The target is a YkgJ family cysteine cluster protein from Planktothrix, possibly a single domain of it, and the starting binder is an antibody Fv.

Target sequence: MTTWLCIKQCGACCHLDPSERPELDQYLAPKDLQLYLSLVGEDGWCINFDSETKECKIYDQRPRFCRVESDIFQELYGIEASELNDFAIDCCQQQIEGVYGDSSPEIERFNQAVGYES

Starting design: VH: EVQLVESGGGLVQPGGSLRLSCAASGLTLSSYFMSWVRQAPGKGLEWVSVFYPTGSTKNADSVKGRFTISRDNSKNTLYLQMNSLRAEDTAVYYCARVGILNMLDVWGQGTTVTVSS VL: DIQMTQSPSSLSASVGDRVTITCRASQSISHRLNWYQQKPGKAPKLLIYAAKKLQSGVPSRFSGSGSGTDFTLTISSLQPEDFAIYYCQEYKVLDPPVTFGPGTKVDIK

Every structure and outcome here is an in silico prediction, not a measurement. Numbering runs sequentially along each chain rather than by an antibody scheme. Binder residues are marked heavy or light, and all others belong to the target.

The Fv sits across a largely helical, acidic face. Heavy CDR-H2 lies against E23, Q26 and Y27, while CDR-H3 reaches I79, E83 and D90. Light H31, R32 and Y91 converge on D90, and light V93 and L94 cover a hydrophobic patch formed by Y27, Y77, F87 and C91. Each trial is compared with the parent, the best design up to that point.

## Trial 1: light 52

Light K52→R, in CDR-L2, is predicted to be neutral. The lysine hydrogen-bonds to the backbone of E117, and arginine keeps that bond while adding one to Y116. This is the target's C-terminal tail, where an extra, probably exposed, bond may be worth little. The lysine stays.

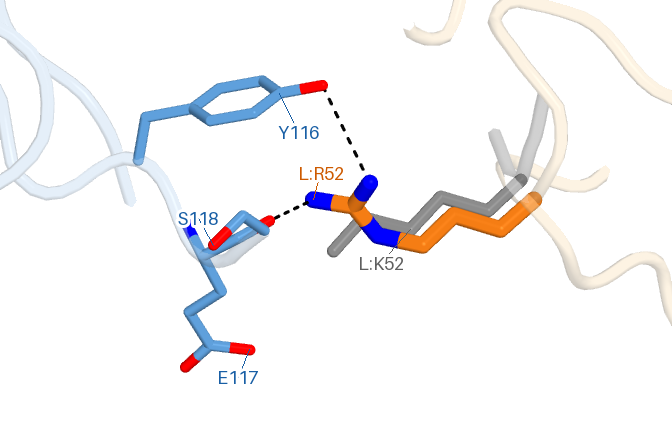
Light K52→R beside Y116, E117 and S118, with the old side chain gray, the new one orange and target residues blue. In every panel, a dashed line is a polar contact in that particular model; the description keeps to bonds found in a majority of the models.

## Trial 2: light 91

With light Y91→L in CDR-L3, predicted affinity falls sharply. The tyrosine hydrogen-bonds to D90, which a leucine side chain cannot do. The variant has no reliable docked position, so we cannot tell whether the hydroxyl or the ring is missed more. Tyrosine is retained.

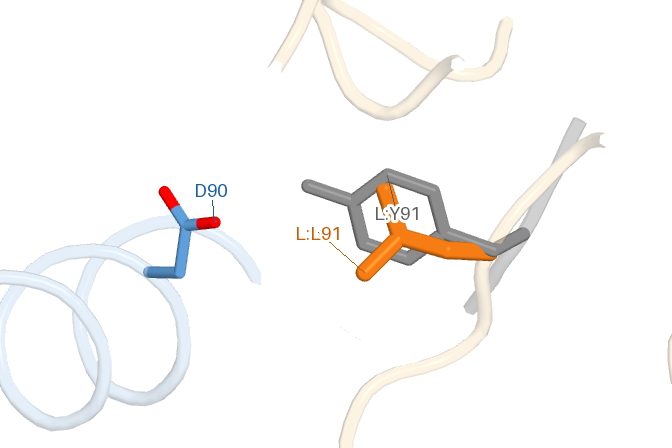
Light Y91→L with the target's D90.

## Trial 3: light 28

Light S28→I, in CDR-L1, leaves predicted binding unchanged. The serine's hydrogen bond to D102 disappears and isoleucine only grazes that residue, which suggests this peripheral bond contributes little. The parent stands.

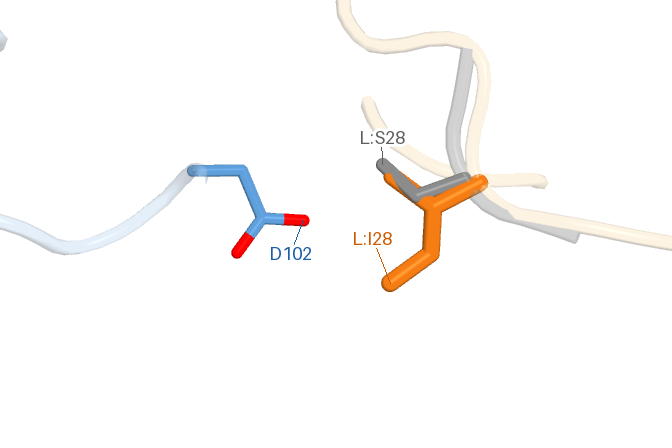
Light S28→I next to the target's D102.

## Trial 4: heavy 52 and light 93

Heavy Y52→H together with light V93→W ranks far lower. In the parent, the CDR-H2 tyrosine rests on Q26 and Y27, and the CDR-L3 valine fits against F87, D90, C91 and Q94. The variant cannot be placed with confidence. Tryptophan may be too bulky for that helix face, but histidine also offers a smaller, more polar ring, and either could be responsible. Both are dropped.

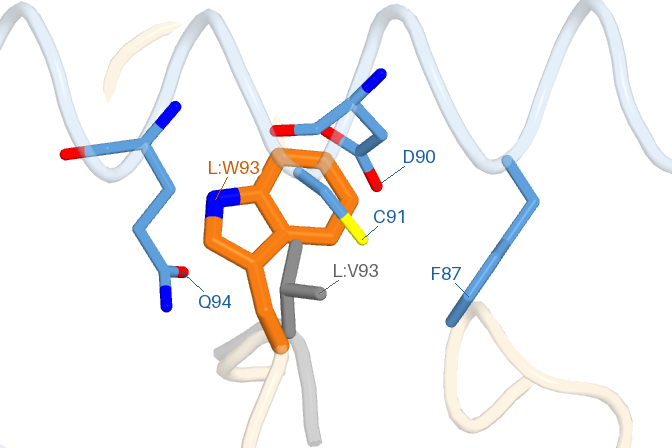
Light V93→W laid onto the parent's pose, with F87, D90, C91 and Q94.

## Trial 5: light 94 and 96

The CDR-L3 pair light L94→S and P96→A is predicted to be strongly deleterious. The leucine lies on Y27, Y77 and F87, whereas the proline scarcely reaches Y27. No dependable complex emerges. Stripping hydrophobic cover from the aromatic rings is a plausible cause, though removing proline could also loosen the loop. Neither is kept.

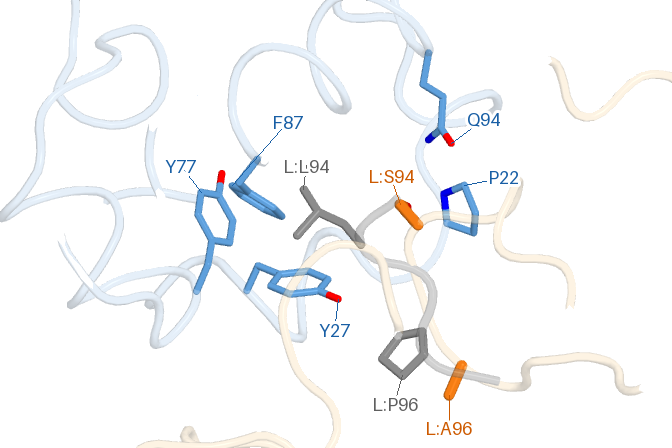
Light L94→S and P96→A laid onto the parent's pose, near Y27, Y77 and F87.

## Trial 6: light 94

Light L94→Q alone is predicted to bind much more weakly, and is discarded. Again the binding mode is uncertain. Glutamine is roughly leucine's size but would bring a polar amide against Y27, Y77 and F87, so the patch appears to need a nonpolar partner.

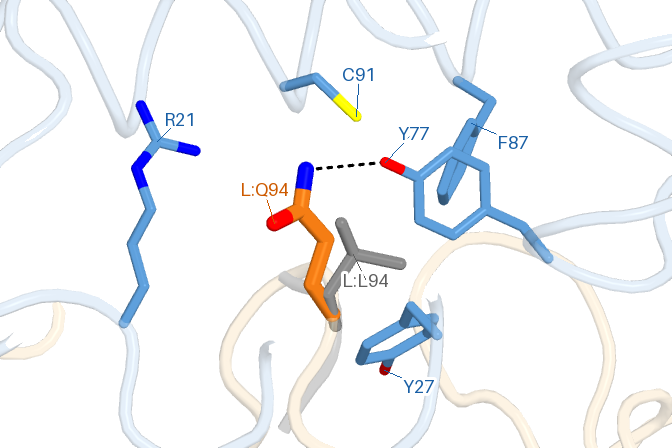
Light L94→Q among Y27, Y77, F87 and C91.

## Trial 7: light 96

Light P96→M improves predicted binding. Where proline only brushed Y27, the methionine backbone now hydrogen-bonds to E23. Proline has no amide hydrogen to donate, so the gain may owe as much to freeing the backbone as to the new side chain. Light R32 also gains a bond to the D90 backbone, while the light L94 backbone loses its bond to Y27. This becomes the parent.

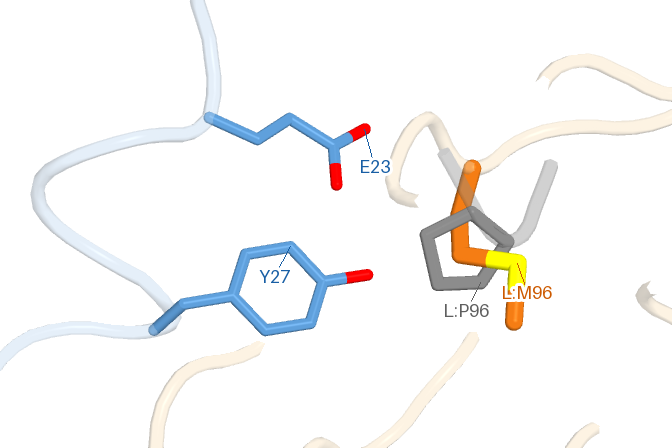
Light P96→M with E23 and Y27.

## Trial 8: heavy 56

Heavy S56→N, in CDR-H2, ranks level with the parent. Both residues lie against Q26 and hydrogen-bond to it, asparagine through the target's backbone. One small polar side chain seems as serviceable as the other, and serine remains.

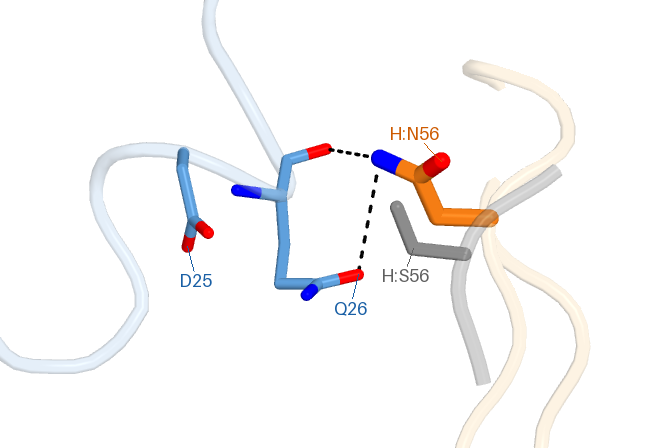
Heavy S56→N beside D25 and Q26.

## Trial 9: heavy 52 and 56

Combining heavy Y52→S with S56→N reduces predicted binding. The tyrosine covers Q26 and Y27 and, in this parent, hydrogen-bonds to E23; serine barely reaches Q26. The bond from light M96 to E23 also goes. The asparagine bonds to the backbones of D25 and Q26, and heavy T57 to Q26, without making up the difference. Since heavy S56→N alone is neutral, losing the tyrosine is the likely cause. The pair is set aside.

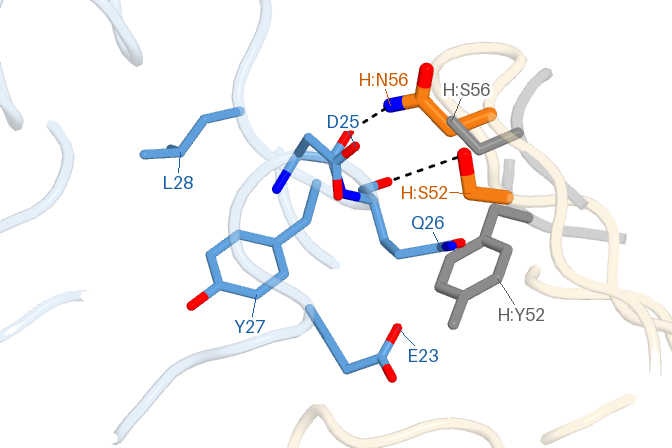
Heavy Y52→S and S56→N with E23, D25, Q26 and Y27.

## Trial 10: light 93

Predicted affinity rises with light V93→I. Isoleucine meets the same F87, D90, C91 and Q94 and preserves the backbone bond to Q94. Light K92 now leans on Q94, while light L94 slips off F87. The contacts do not clearly explain the gain, though a slightly larger branched side chain may fill the space better. Isoleucine is carried forward.

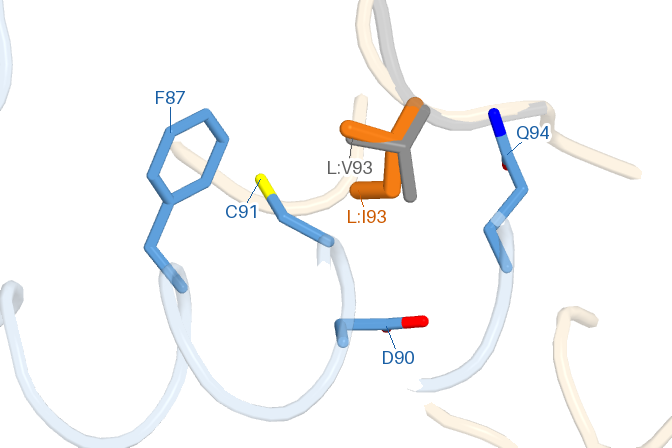
Light V93→I against F87, D90, C91 and Q94.

## Trial 11: heavy 100 and light 94

Heavy I100→H with light L94→F is predicted to bind more tightly. In CDR-H3, histidine keeps the contact with E83 and exchanges I79 for F87. Phenylalanine extends the leucine's coverage of Y27 and Y77 to F87 and C91, as suits a broad ring in an aromatic patch. Light K53 also forms a salt bridge with D86. The credit cannot be divided, and both mutations enter the parent.

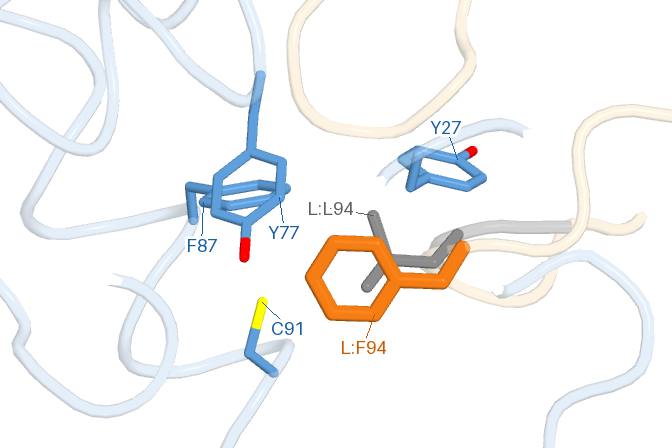
Light L94→F among Y27, Y77, F87 and C91.

## Trial 12: heavy 58 and light 95

The pairing of heavy K58→N and light D95→L is predicted to be beneficial. Both face E23. The CDR-H2 lysine's salt bridge becomes a hydrogen bond from asparagine, and the CDR-L3 aspartate, uncomfortably close to another negative charge, gives way to a leucine lying along the glutamate. Relief of that repulsion may outweigh the lost salt bridge, but neither mutation is tested alone. Both are kept.

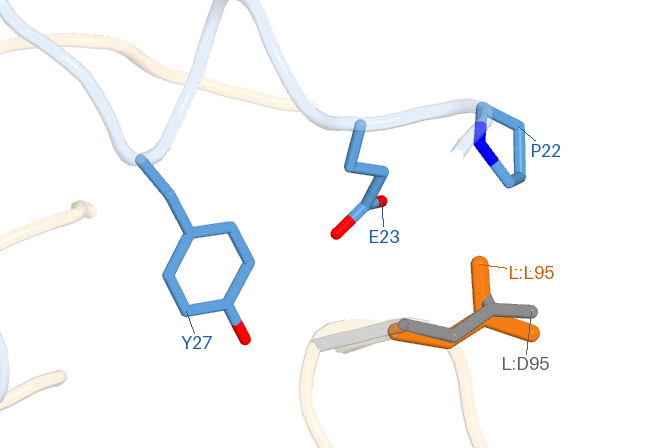
Light D95→L with P22, E23 and Y27.

## Trial 13: heavy 31 and 52

Heavy S31→G plus Y52→F makes no appreciable difference to predicted binding. Heavy 31, in CDR-H1, only skims G78 either way. Phenylalanine gives up the contacts with E23 but stays on Q26 and Y27, while a hydrogen bond to Q26 passes from heavy S56 to the heavy T57 backbone. Read alongside trial 9, this suggests the ring matters more than its hydroxyl. The parent is unchanged.

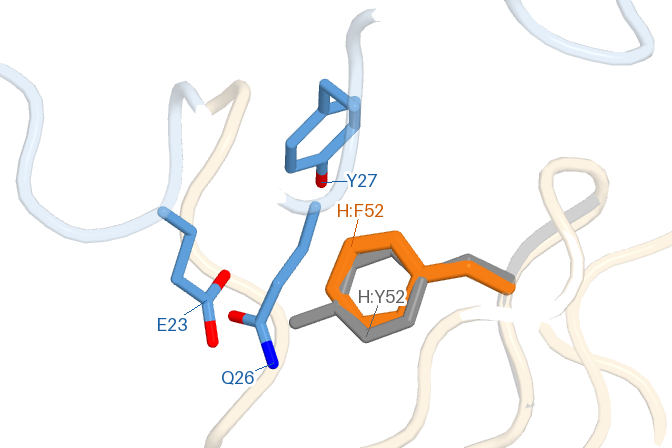
Heavy Y52→F with E23, Q26 and Y27.

## Trial 14: light 94

Light F94→I ranks lower. Isoleucine still touches Y27, Y77, F87 and C91, but heavy F33 and Y52 both lose contact with Y27, and heavy Y52 no longer lies against E23. The phenyl ring may therefore help seat Y27 against the heavy chain as well as covering the patch. Phenylalanine stays.

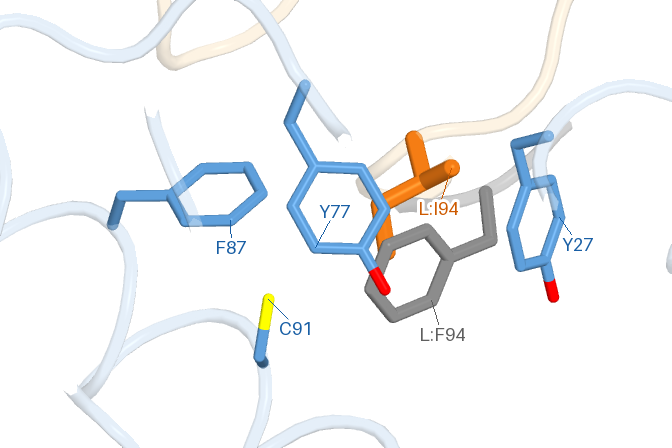
Light F94→I among Y27, Y77, F87 and C91.

## Trial 15: heavy 56 and light 94

Predicted binding is greatly reduced by heavy S56→D with light F94→V. Aspartate still touches Q26 but loses the hydrogen bond, and brings negative charge to an acidic region. Valine gains a backbone bond to Y27 and contacts Y27 and Y77, yet falls short of F87 and C91. Light M96 also leaves Y27. Underfilling the patch fits trial 14, although the aspartate may share the blame. Neither is adopted.

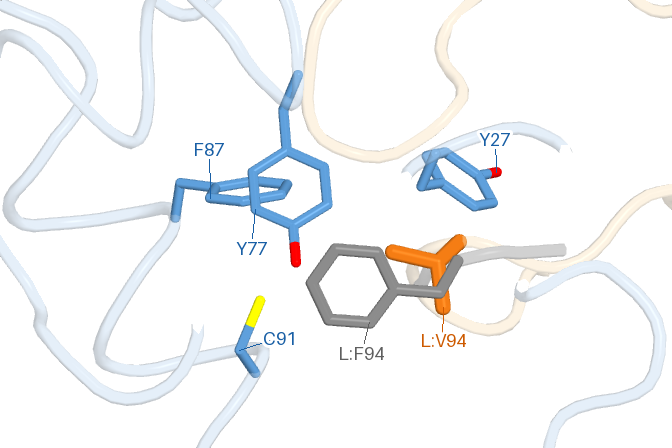
Light F94→V with Y27, Y77, F87 and C91.

## The final design

The best design is the one from trial 12, carrying heavy K58→N and I100→H and light V93→I, L94→F, D95→L and P96→M. It ranks far higher than the start, and its interface is modelled with confidence.

Final design: VH: EVQLVESGGGLVQPGGSLRLSCAASGLTLSSYFMSWVRQAPGKGLEWVSVFYPTGSTNNADSVKGRFTISRDNSKNTLYLQMNSLRAEDTAVYYCARVGHLNMLDVWGQGTTVTVSS VL: DIQMTQSPSSLSASVGDRVTITCRASQSISHRLNWYQQKPGKAPKLLIYAAKKLQSGVPSRFSGSGSGTDFTLTISSLQPEDFAIYYCQEYKIFLMPVTFGPGTKVDIK

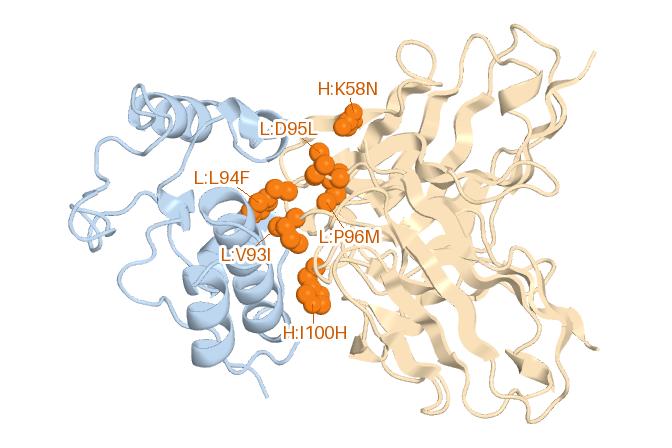
The final complex, with the target pale blue, the binder pale orange and the side chains that differ from the start as orange spheres.

## What this target wants

The predictions favor hydrophobic cover over Y27, Y77, F87 and C91, supplied chiefly by CDR-L3: phenylalanine at light 94 and isoleucine at light 93. Heavy 52 appears to need a large aromatic ring against Q26 and Y27, with a small neutral polar residue beside it at heavy 56.

Around D90 they favor keeping light Y91, which sits alongside the untested light H31 and R32. Near E23 they favor methionine over proline at light 96, and the uncharged pair of heavy N58 and light L95. Heavy H100 is supported only in combination with light F94.

Avoid polar or undersized residues at light 94, leucine at light 91 and serine at heavy 52. On evidence from paired mutations, be wary of tryptophan at light 93 and of acidic side chains near E23 and Q26. The substitutions tried at the rim, at light 28 and 52, leave predicted affinity about where it is.